The starting design was a 72-residue helical minibinder, modelled against a DUF4440 domain-containing protein from an unclassified Sphingomonas. Its third helix lay across a largely nonpolar patch, while its fourth helix and tail ran along the neighbouring strands and loop. All the structures and outcomes here were computed, so treat them as plausible predictions that no experiment has checked.

Target: MRYSSTYAGRFRRMIGISAVAAIMALAGESAAHPSRSASEPFVPLLRGFLDAERDFDQAGIAARITQDYVEVSPIGEVDERERMLGFYALANKRAAPAIALDEVTTQVVRDAATVTARLGYSVPGPDGQVRMIVMRGGFVFRRERGNWKIAFAQYTPIRPSKSGR

Starting design: DDEEAEEIVELLLKADDDDDEDALEEILDKFGPTHFQEAMPIYLLDIFENSDDDEEAKELVQEYLKYMFRKV

Folding the sequences together gives this model.
């Protein structure tokens, strides 16, 4: 794989990467409130997508994303559908951490939905304690031929807070 | 596997201590393109930036590397 100059050298410091909120600029028109019942269809869908990625199940990932899917990686690379699917070739399979989903928000307008979630990546530490790597995921779902599929994903690393959360 | 983890820790130390841009690019090339793989060097460098004890930070980083590069 080639990642050298595409990772954009020195400007990839995490200080300037915080653009997930811009995708949700349409939230002002929605009356939807984040709630358990409002977010239920999207939590299982997002879980299924993440599980397919954990398993490097390329066909399962492809079934859950739109034909025009785009992803923005934690380091700011923009990857279209076929490039992203290529990351999950079975020959490249590696161990993946368990991912907890919480702090889910959902706003639905017609056939589109904006979903955000806190993604907690649990990694066992040498002292027997679980370490957590945290990202904020932003997802746009669209109906494609009657089924909700992910059209866009963006992952923003969250720096651990000194005072806790 | 252990030899690869040691090599990556040495690259992380070069990137952290010397601001070595070539070492940083090599690290990113080694981790892979999935979102959990790309997030990892960001967090590992943060461990070194916030650590007062390099040996403890190195041991923690090596443990994360063993997990993330393990074949399944």
């Amino acid at each position: 794989m080639r990642y050298s100059s595409t990772y954009a050298g020195r400007f990839r410091r995490m200080i300037g990467i915080s653009a997930v909120a811009a995708i949700m600029a349409l939230a002002g028109e929605s009356a939807a409130h984040p709630s358990r019942s409002a977010s239920e269809p999207f939590v299982p869908l997002l879980r299924g997508f993440l599980d397919a990625e954990r398993d490097f199940d390329q066909a399962g990932i492809a079934a859950r994303i739109t034909q025009d899917y785009v992803e923005v990686s934690p380091i700011g690379e923009v990857d279209e559908r076929e490039r992203m699917l290529g990351f999950y070739a079975l020959a490249n399979k590696r161990a993946a951490p368990a991912i907890a989903l919480d702090e889910v928000t959902t706003q639905v307008v017609r056939d589109a939905a904006t979903v955000t979630a806190r993604l907690g990546y649990s990694v066992p530490g040498p002292d027997g304690q679980v370490r957590m790597i945290v990202m904020r995921g932003g997802f746009v779902f669209r109906r494609e031929r009657g089924n909700w599929k992910i059209a866009f994903a963006q992952y923003t690393p969250i720096r651990p807070s000194k005072s806790g959360r | 596997d252990d030899e690869e983890a040691e090599e990556i820790v040495e690259l992380l130390l070069k990137a952290d201590d010397d601001d070595d841009e070539d070492a940083l690019e090599e690290i990113l090339d080694k981790f892979g393109p999935t979102h959990f793989q790309e997030a990892m060097p960001i967090y590992l460098l943060d461990i070194f930036e916030n650590s007062d004890d390099d040996e403890e930070a190195k041991e923690l980083v090596q443990e994360y590397l063993k997990y993330m590069f393990r074949k399944v």

The binder's His35 sat in the middle of the interface, hydrogen-bonded to the target's Glu53 and Tyr121. Further along, the binder's Tyr64 and Tyr67 both leaned on the target's Val123.

We begin with phenylalanine 36 to leucine and glutamate 49 to arginine, a large predicted setback. Phe36 had rested against the target's Pro97 and Tyr121, and Glu49 had grazed its Arg159. The variant had no reliable placement. A smaller side chain may have underfilled the first site, or two arginines may have repelled each other.

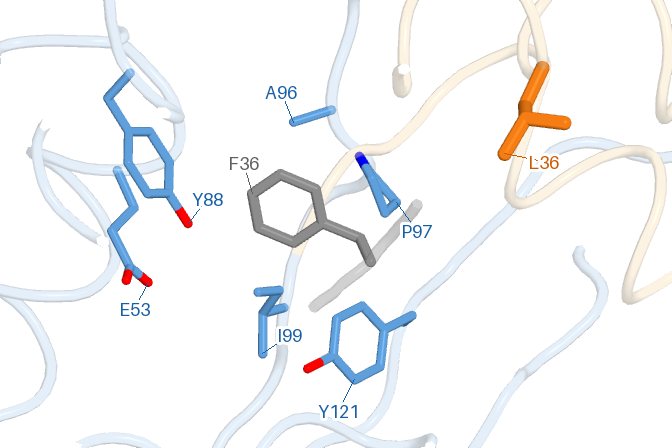
Phenylalanine 36 to leucine, overlaid on the earlier pose near target Pro97 and Tyr121, with the old side chain gray, the new one orange and target residues blue. Dashes in these pictures mark polar contacts in a single prediction; some don't hold up in repeat predictions, and the text doesn't count them.

The next step took proline 33 to arginine, histidine 35 to alanine and glutamate 63 to phenylalanine. The modelled grip loosened greatly, and no convincing pose emerged. Pro33 had touched the target's Phe87, and Glu63 its Pro126. Alanine could make neither of His35's hydrogen bonds, a plausible cause, though three changes shared the blame.

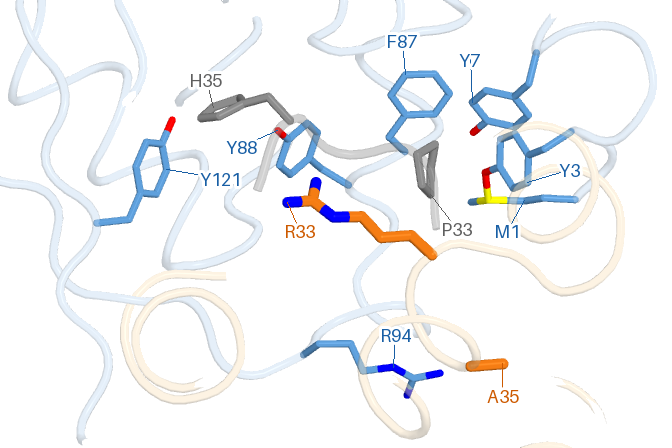
Histidine 35 to alanine and proline 33 to arginine, overlaid on the earlier pose near target Phe87, Tyr88 and Tyr121.

With asparagine 50 to phenylalanine, glutamate 63 to tryptophan and arginine 70 to valine in place, predicted binding was weaker than for the working design, still our starting sequence. Trp63 spread over target residues 124 to 126 and hydrogen-bonded to the backbone of Pro124. Val70 made a backbone hydrogen bond with the target's Ala95, and Phe50 brushed its Lys162. These added contacts did not explain the decline.

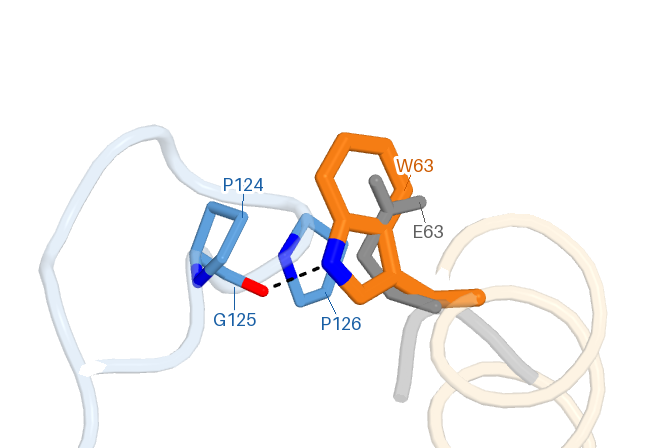
Glutamate 63 to tryptophan, beside target Pro124, Gly125 and Pro126.

The call for glutamate 49 to leucine with phenylalanine 69 to asparagine was that computed binding fell sharply. The original residues had only skimmed the target's Arg159 and Arg94, respectively, yet the variant found no dependable pose. Such light contacts hardly accounted for that.

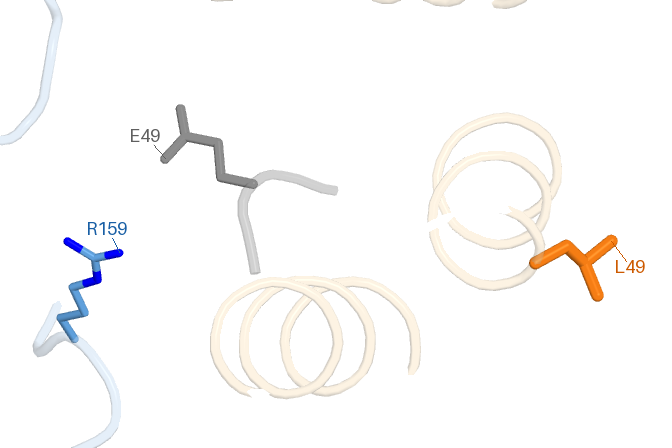
Glutamate 49 to leucine, overlaid on the earlier pose near target Arg159.

In the model, aspartate 29 to leucine and alanine 39 to glycine left the binder far worse at binding. Again its position was uncertain. Asp29 had no lasting contact, but Ala39 had nestled against the target's Pro74 and Met135. Glycine would remove that methyl group and might also destabilize the helix.

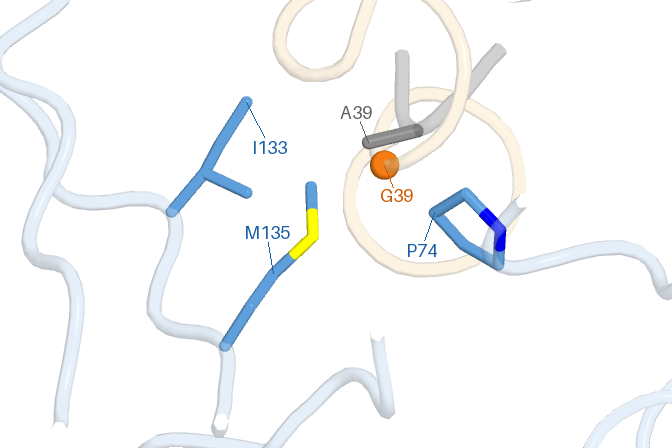
Alanine 39 to glycine, near target Pro74, Ile133 and Met135.

Leucine 60 to glutamate with arginine 70 to alanine was a predicted improvement. Glu60 kept leucine's contact with the target's Pro126 and added a salt bridge to its Arg131, while Ala70 retained only a light touch on its Ala95. The binder shifted, and its Tyr64 gained a hydrogen bond to that same Arg131. Charge pairing may have helped, and both changes entered the working design.

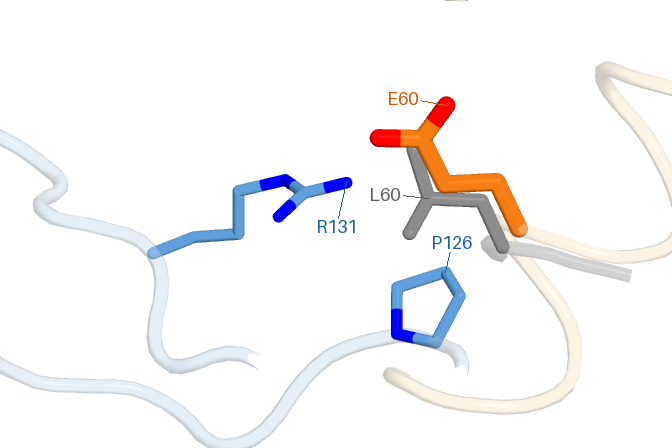
Leucine 60 to glutamate, beside target Pro126 and Arg131.

Next came isoleucine 42 to valine and glutamate 63 to phenylalanine, which greatly loosened the predicted hold. Residue 42 lost the target's Pro157. Phe63 covered target residues 124 to 126, but the binder's Tyr64 lost target Pro124, and its Tyr67 lost a hydrogen bond to the backbone of target Ala96. The new ring may have gained contact at its neighbours' expense.

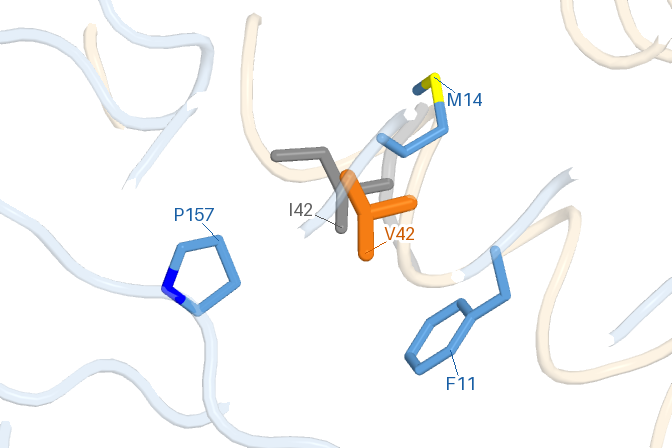
Isoleucine 42 to valine, with the old binder overlaid on the new pose near target Phe11, Met14 and Pro157.

With aspartate 1 to asparagine, glutamate 38 to arginine and alanine 39 to leucine, modelled binding was stronger than for the working design. Glu38 had sat close to the target's Glu77, two negative charges together. Arg38 made that a salt bridge, though it gave up a hydrogen bond to target Ser73. Leu39 reached the target's Tyr121, Ile133, Met135 and Pro157, while residue 1 stayed clear of the interface. Better charge matching and fuller packing probably outweighed the backbone hydrogen bonds that the binder's Tyr43 lost. All three changes were carried forward.

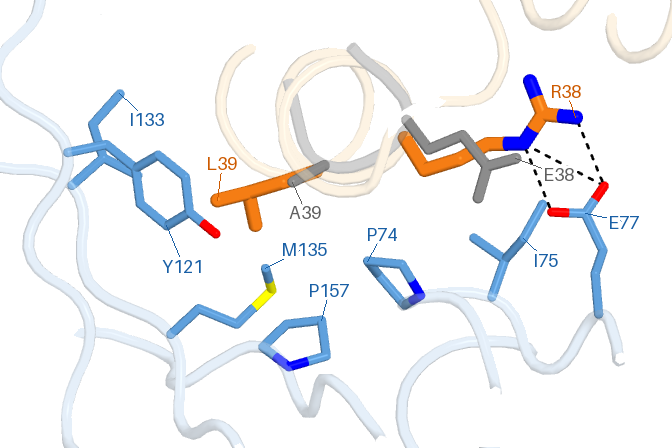
Glutamate 38 to arginine and alanine 39 to leucine, with the old binder overlaid on the new pose near target Glu77, Tyr121, Ile133 and Met135.

For glutamate 49 to lysine, asparagine 50 to glutamate and tyrosine 64 to phenylalanine, predicted binding was far down. Glu49 had by now formed salt bridges with the target's Arg12 and Arg159, which lysine could not keep. Residue 50 lost target Lys162. Phe64 held only target Val123, where tyrosine had also reached Gly125, Pro126 and Arg131. Any of these losses could have mattered.

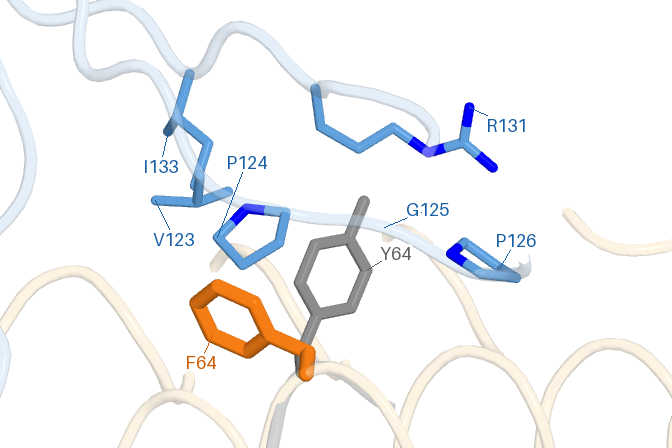
Tyrosine 64 to phenylalanine, beside target residues 123 to 126 and Arg131.

Leucine 12 to phenylalanine, aspartate 16 to tyrosine and tyrosine 64 to phenylalanine appeared, in the model, to leave a much poorer binder. Phe12 made no steady contact, and Tyr16 picked up the target's Tyr3 and Tyr7. Phe64 kept target Val123 and Arg131 but again let go of Gly125 and Pro126. The repeat suggested that tyrosine's hydroxyl helped seat the ring, although this change was never tested alone.

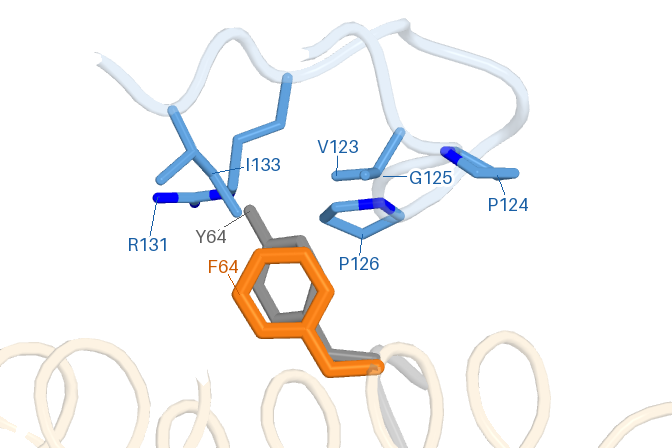
Tyrosine 64 to phenylalanine, near target Val123, Gly125, Pro126 and Arg131.

Proline 41 to valine with tyrosine 67 to phenylalanine came out as a predicted gain. Residue 41 gave up the target's Phe11, but removing a mid-helix proline may have steadied the binder. Phe67 kept the target's Ala95, Val123 and Pro124 and added Ala96, nonpolar company that suits a plain ring. The pose moved, bringing the binder's Met40 onto target Val123 and its Ile42 onto target Pro74. Both changes joined the working design.

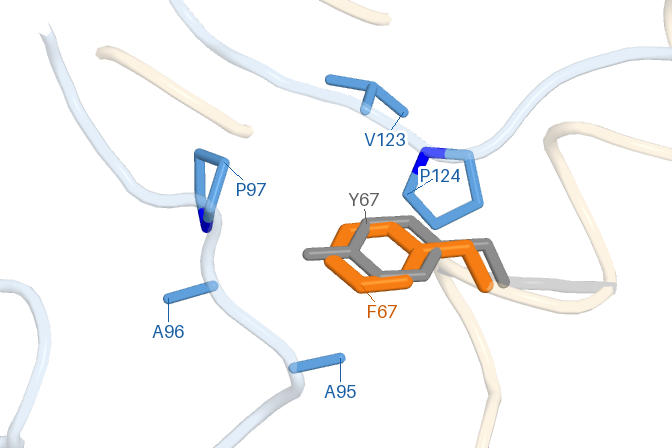
Tyrosine 67 to phenylalanine, among target Ala95, Ala96, Pro97, Val123 and Pro124.

The binder was then altered by isoleucine 42 to valine and glutamine 62 to arginine, and its expected grip stayed about as it was. Val42 traded the target's Pro74 and Ile75 for Pro157, and residue 62 stayed off the target. Valine thus seemed tolerable, casting more suspicion on Phe63 in the earlier pairing. Neither change was kept.

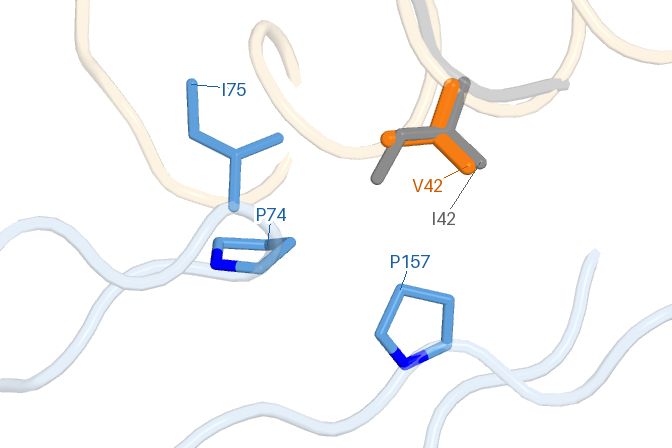
Isoleucine 42 to valine, near target Pro74, Ile75 and Pro157.

With lysine 30 to alanine and phenylalanine 31 to valine, computed binding was weaker than for the working design. Neither original residue had a stable contact, and both replacements merely grazed the target's Arg94. The binder shifted and its Tyr64 lost target Pro126, so the effect was perhaps indirect.

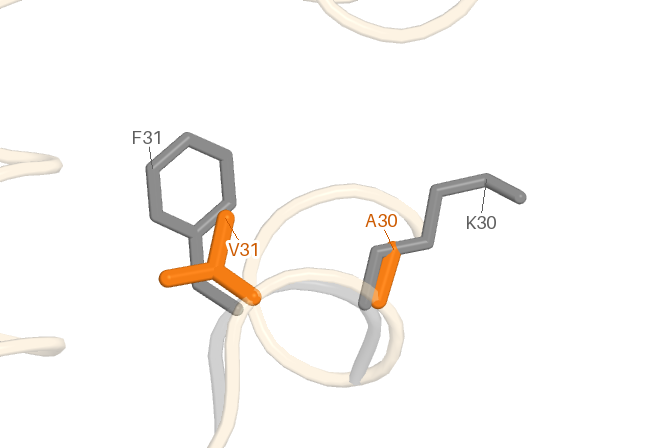
Lysine 30 to alanine and phenylalanine 31 to valine, with the old binder overlaid on the new pose and no target residue near enough to draw.

The prediction for glutamate 63 to phenylalanine with tyrosine 64 to valine was a steep drop in binding. Tyr64 had spanned target residues 123 to 126 and Arg131, whereas valine, in a shifted pose, reached only Val123. Phe63 added the target's Gly125, apparently a poor substitute for that broad coverage.

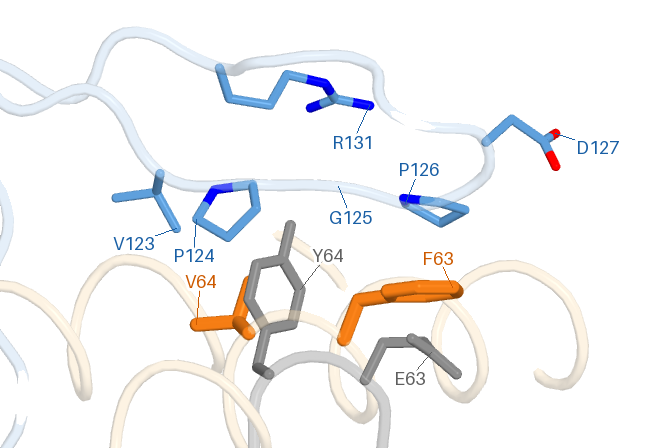
Tyrosine 64 to valine and glutamate 63 to phenylalanine, beside target residues 123 to 127 and Arg131.

In the model, isoleucine 42 to tyrosine and phenylalanine 67 to leucine made binding much worse. Tyr42 moved from the target's Pro74 and Ile75 to Pro157, as valine had done without apparent cost. Leu67 kept target Pro124 but lost Ala95, Ala96 and Val123. The missing ring was the likelier cause, though the bulk of Tyr42 could have contributed.

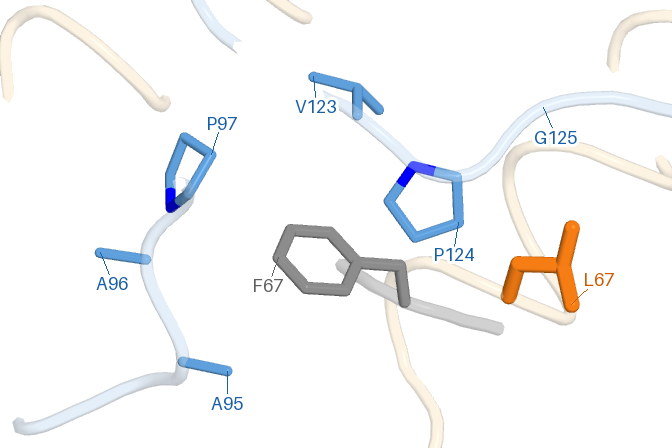
Phenylalanine 67 to leucine, near target Ala95, Ala96, Val123 and Pro124.

Proline 33 to arginine, glutamine 62 to arginine and glutamate 63 to phenylalanine amounted to a major predicted setback. Arg33 still touched the target's Phe87 but brought positive charge close to its Arg83, and Arg62 made no lasting contact. Phe63 again covered target residues 124 to 126. As the pose shifted, the binder's Met40, Tyr64 and Phe67 each lost a contact, suggesting repulsion, crowding or both.

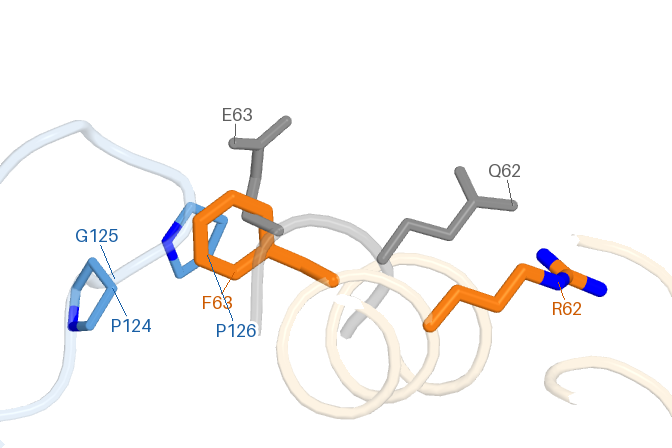
Glutamate 63 to phenylalanine and glutamine 62 to arginine, near target Pro124, Gly125 and Pro126.

The best design overall was therefore the one from the eleventh step, carrying Asn1, Arg38, Leu39, Val41, Glu60, Phe67 and Ala70. It had a confidently modelled interface and was predicted to bind far better than the start.

Final design: NDEEAEEIVELLLKADDDDDEDALEEILDKFGPTHFQRLMVIYLLDIFENSDDDEEAKEEVQEYLKFMFAKV

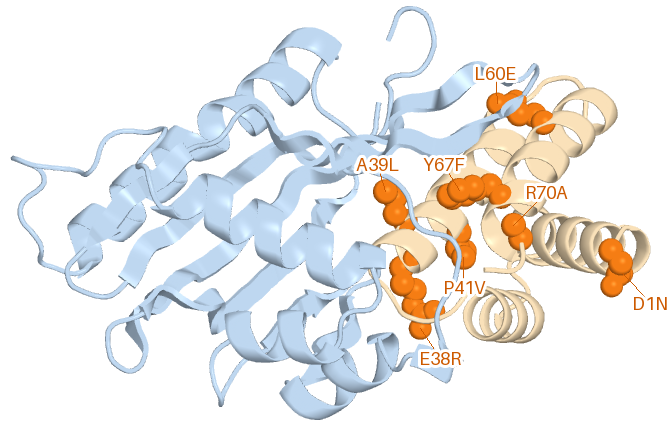
The whole final complex, with the target pale blue, the binder pale orange and side chains that differ from the start as orange spheres.

So what did this target want? With the caution that changes always came in groups, the predictions favored a nonpolar core around a polar anchor. On the binder, that meant His35 bonding to target Glu53 and Tyr121, an aromatic ring at 36, and leucine at 39 against target Tyr121, Ile133 and Met135. They favored a positive side chain at 38 facing target Glu77, and glutamate at 49 and 60 near target arginines, although those glutamates' salt bridges were absent from the final model. On the fourth helix, they favored tyrosine at 64 across target residues 123 to 126, and phenylalanine at 67 between target Ala95 and Pro124.

The changes to avoid, by these predictions, were shrinking binder residues 35, 36, 39, 64 or 67, and placing positive charge at 33 or 49. Every variant with an aromatic ring at 63 also fared worse, even where that ring visibly touched more of the target.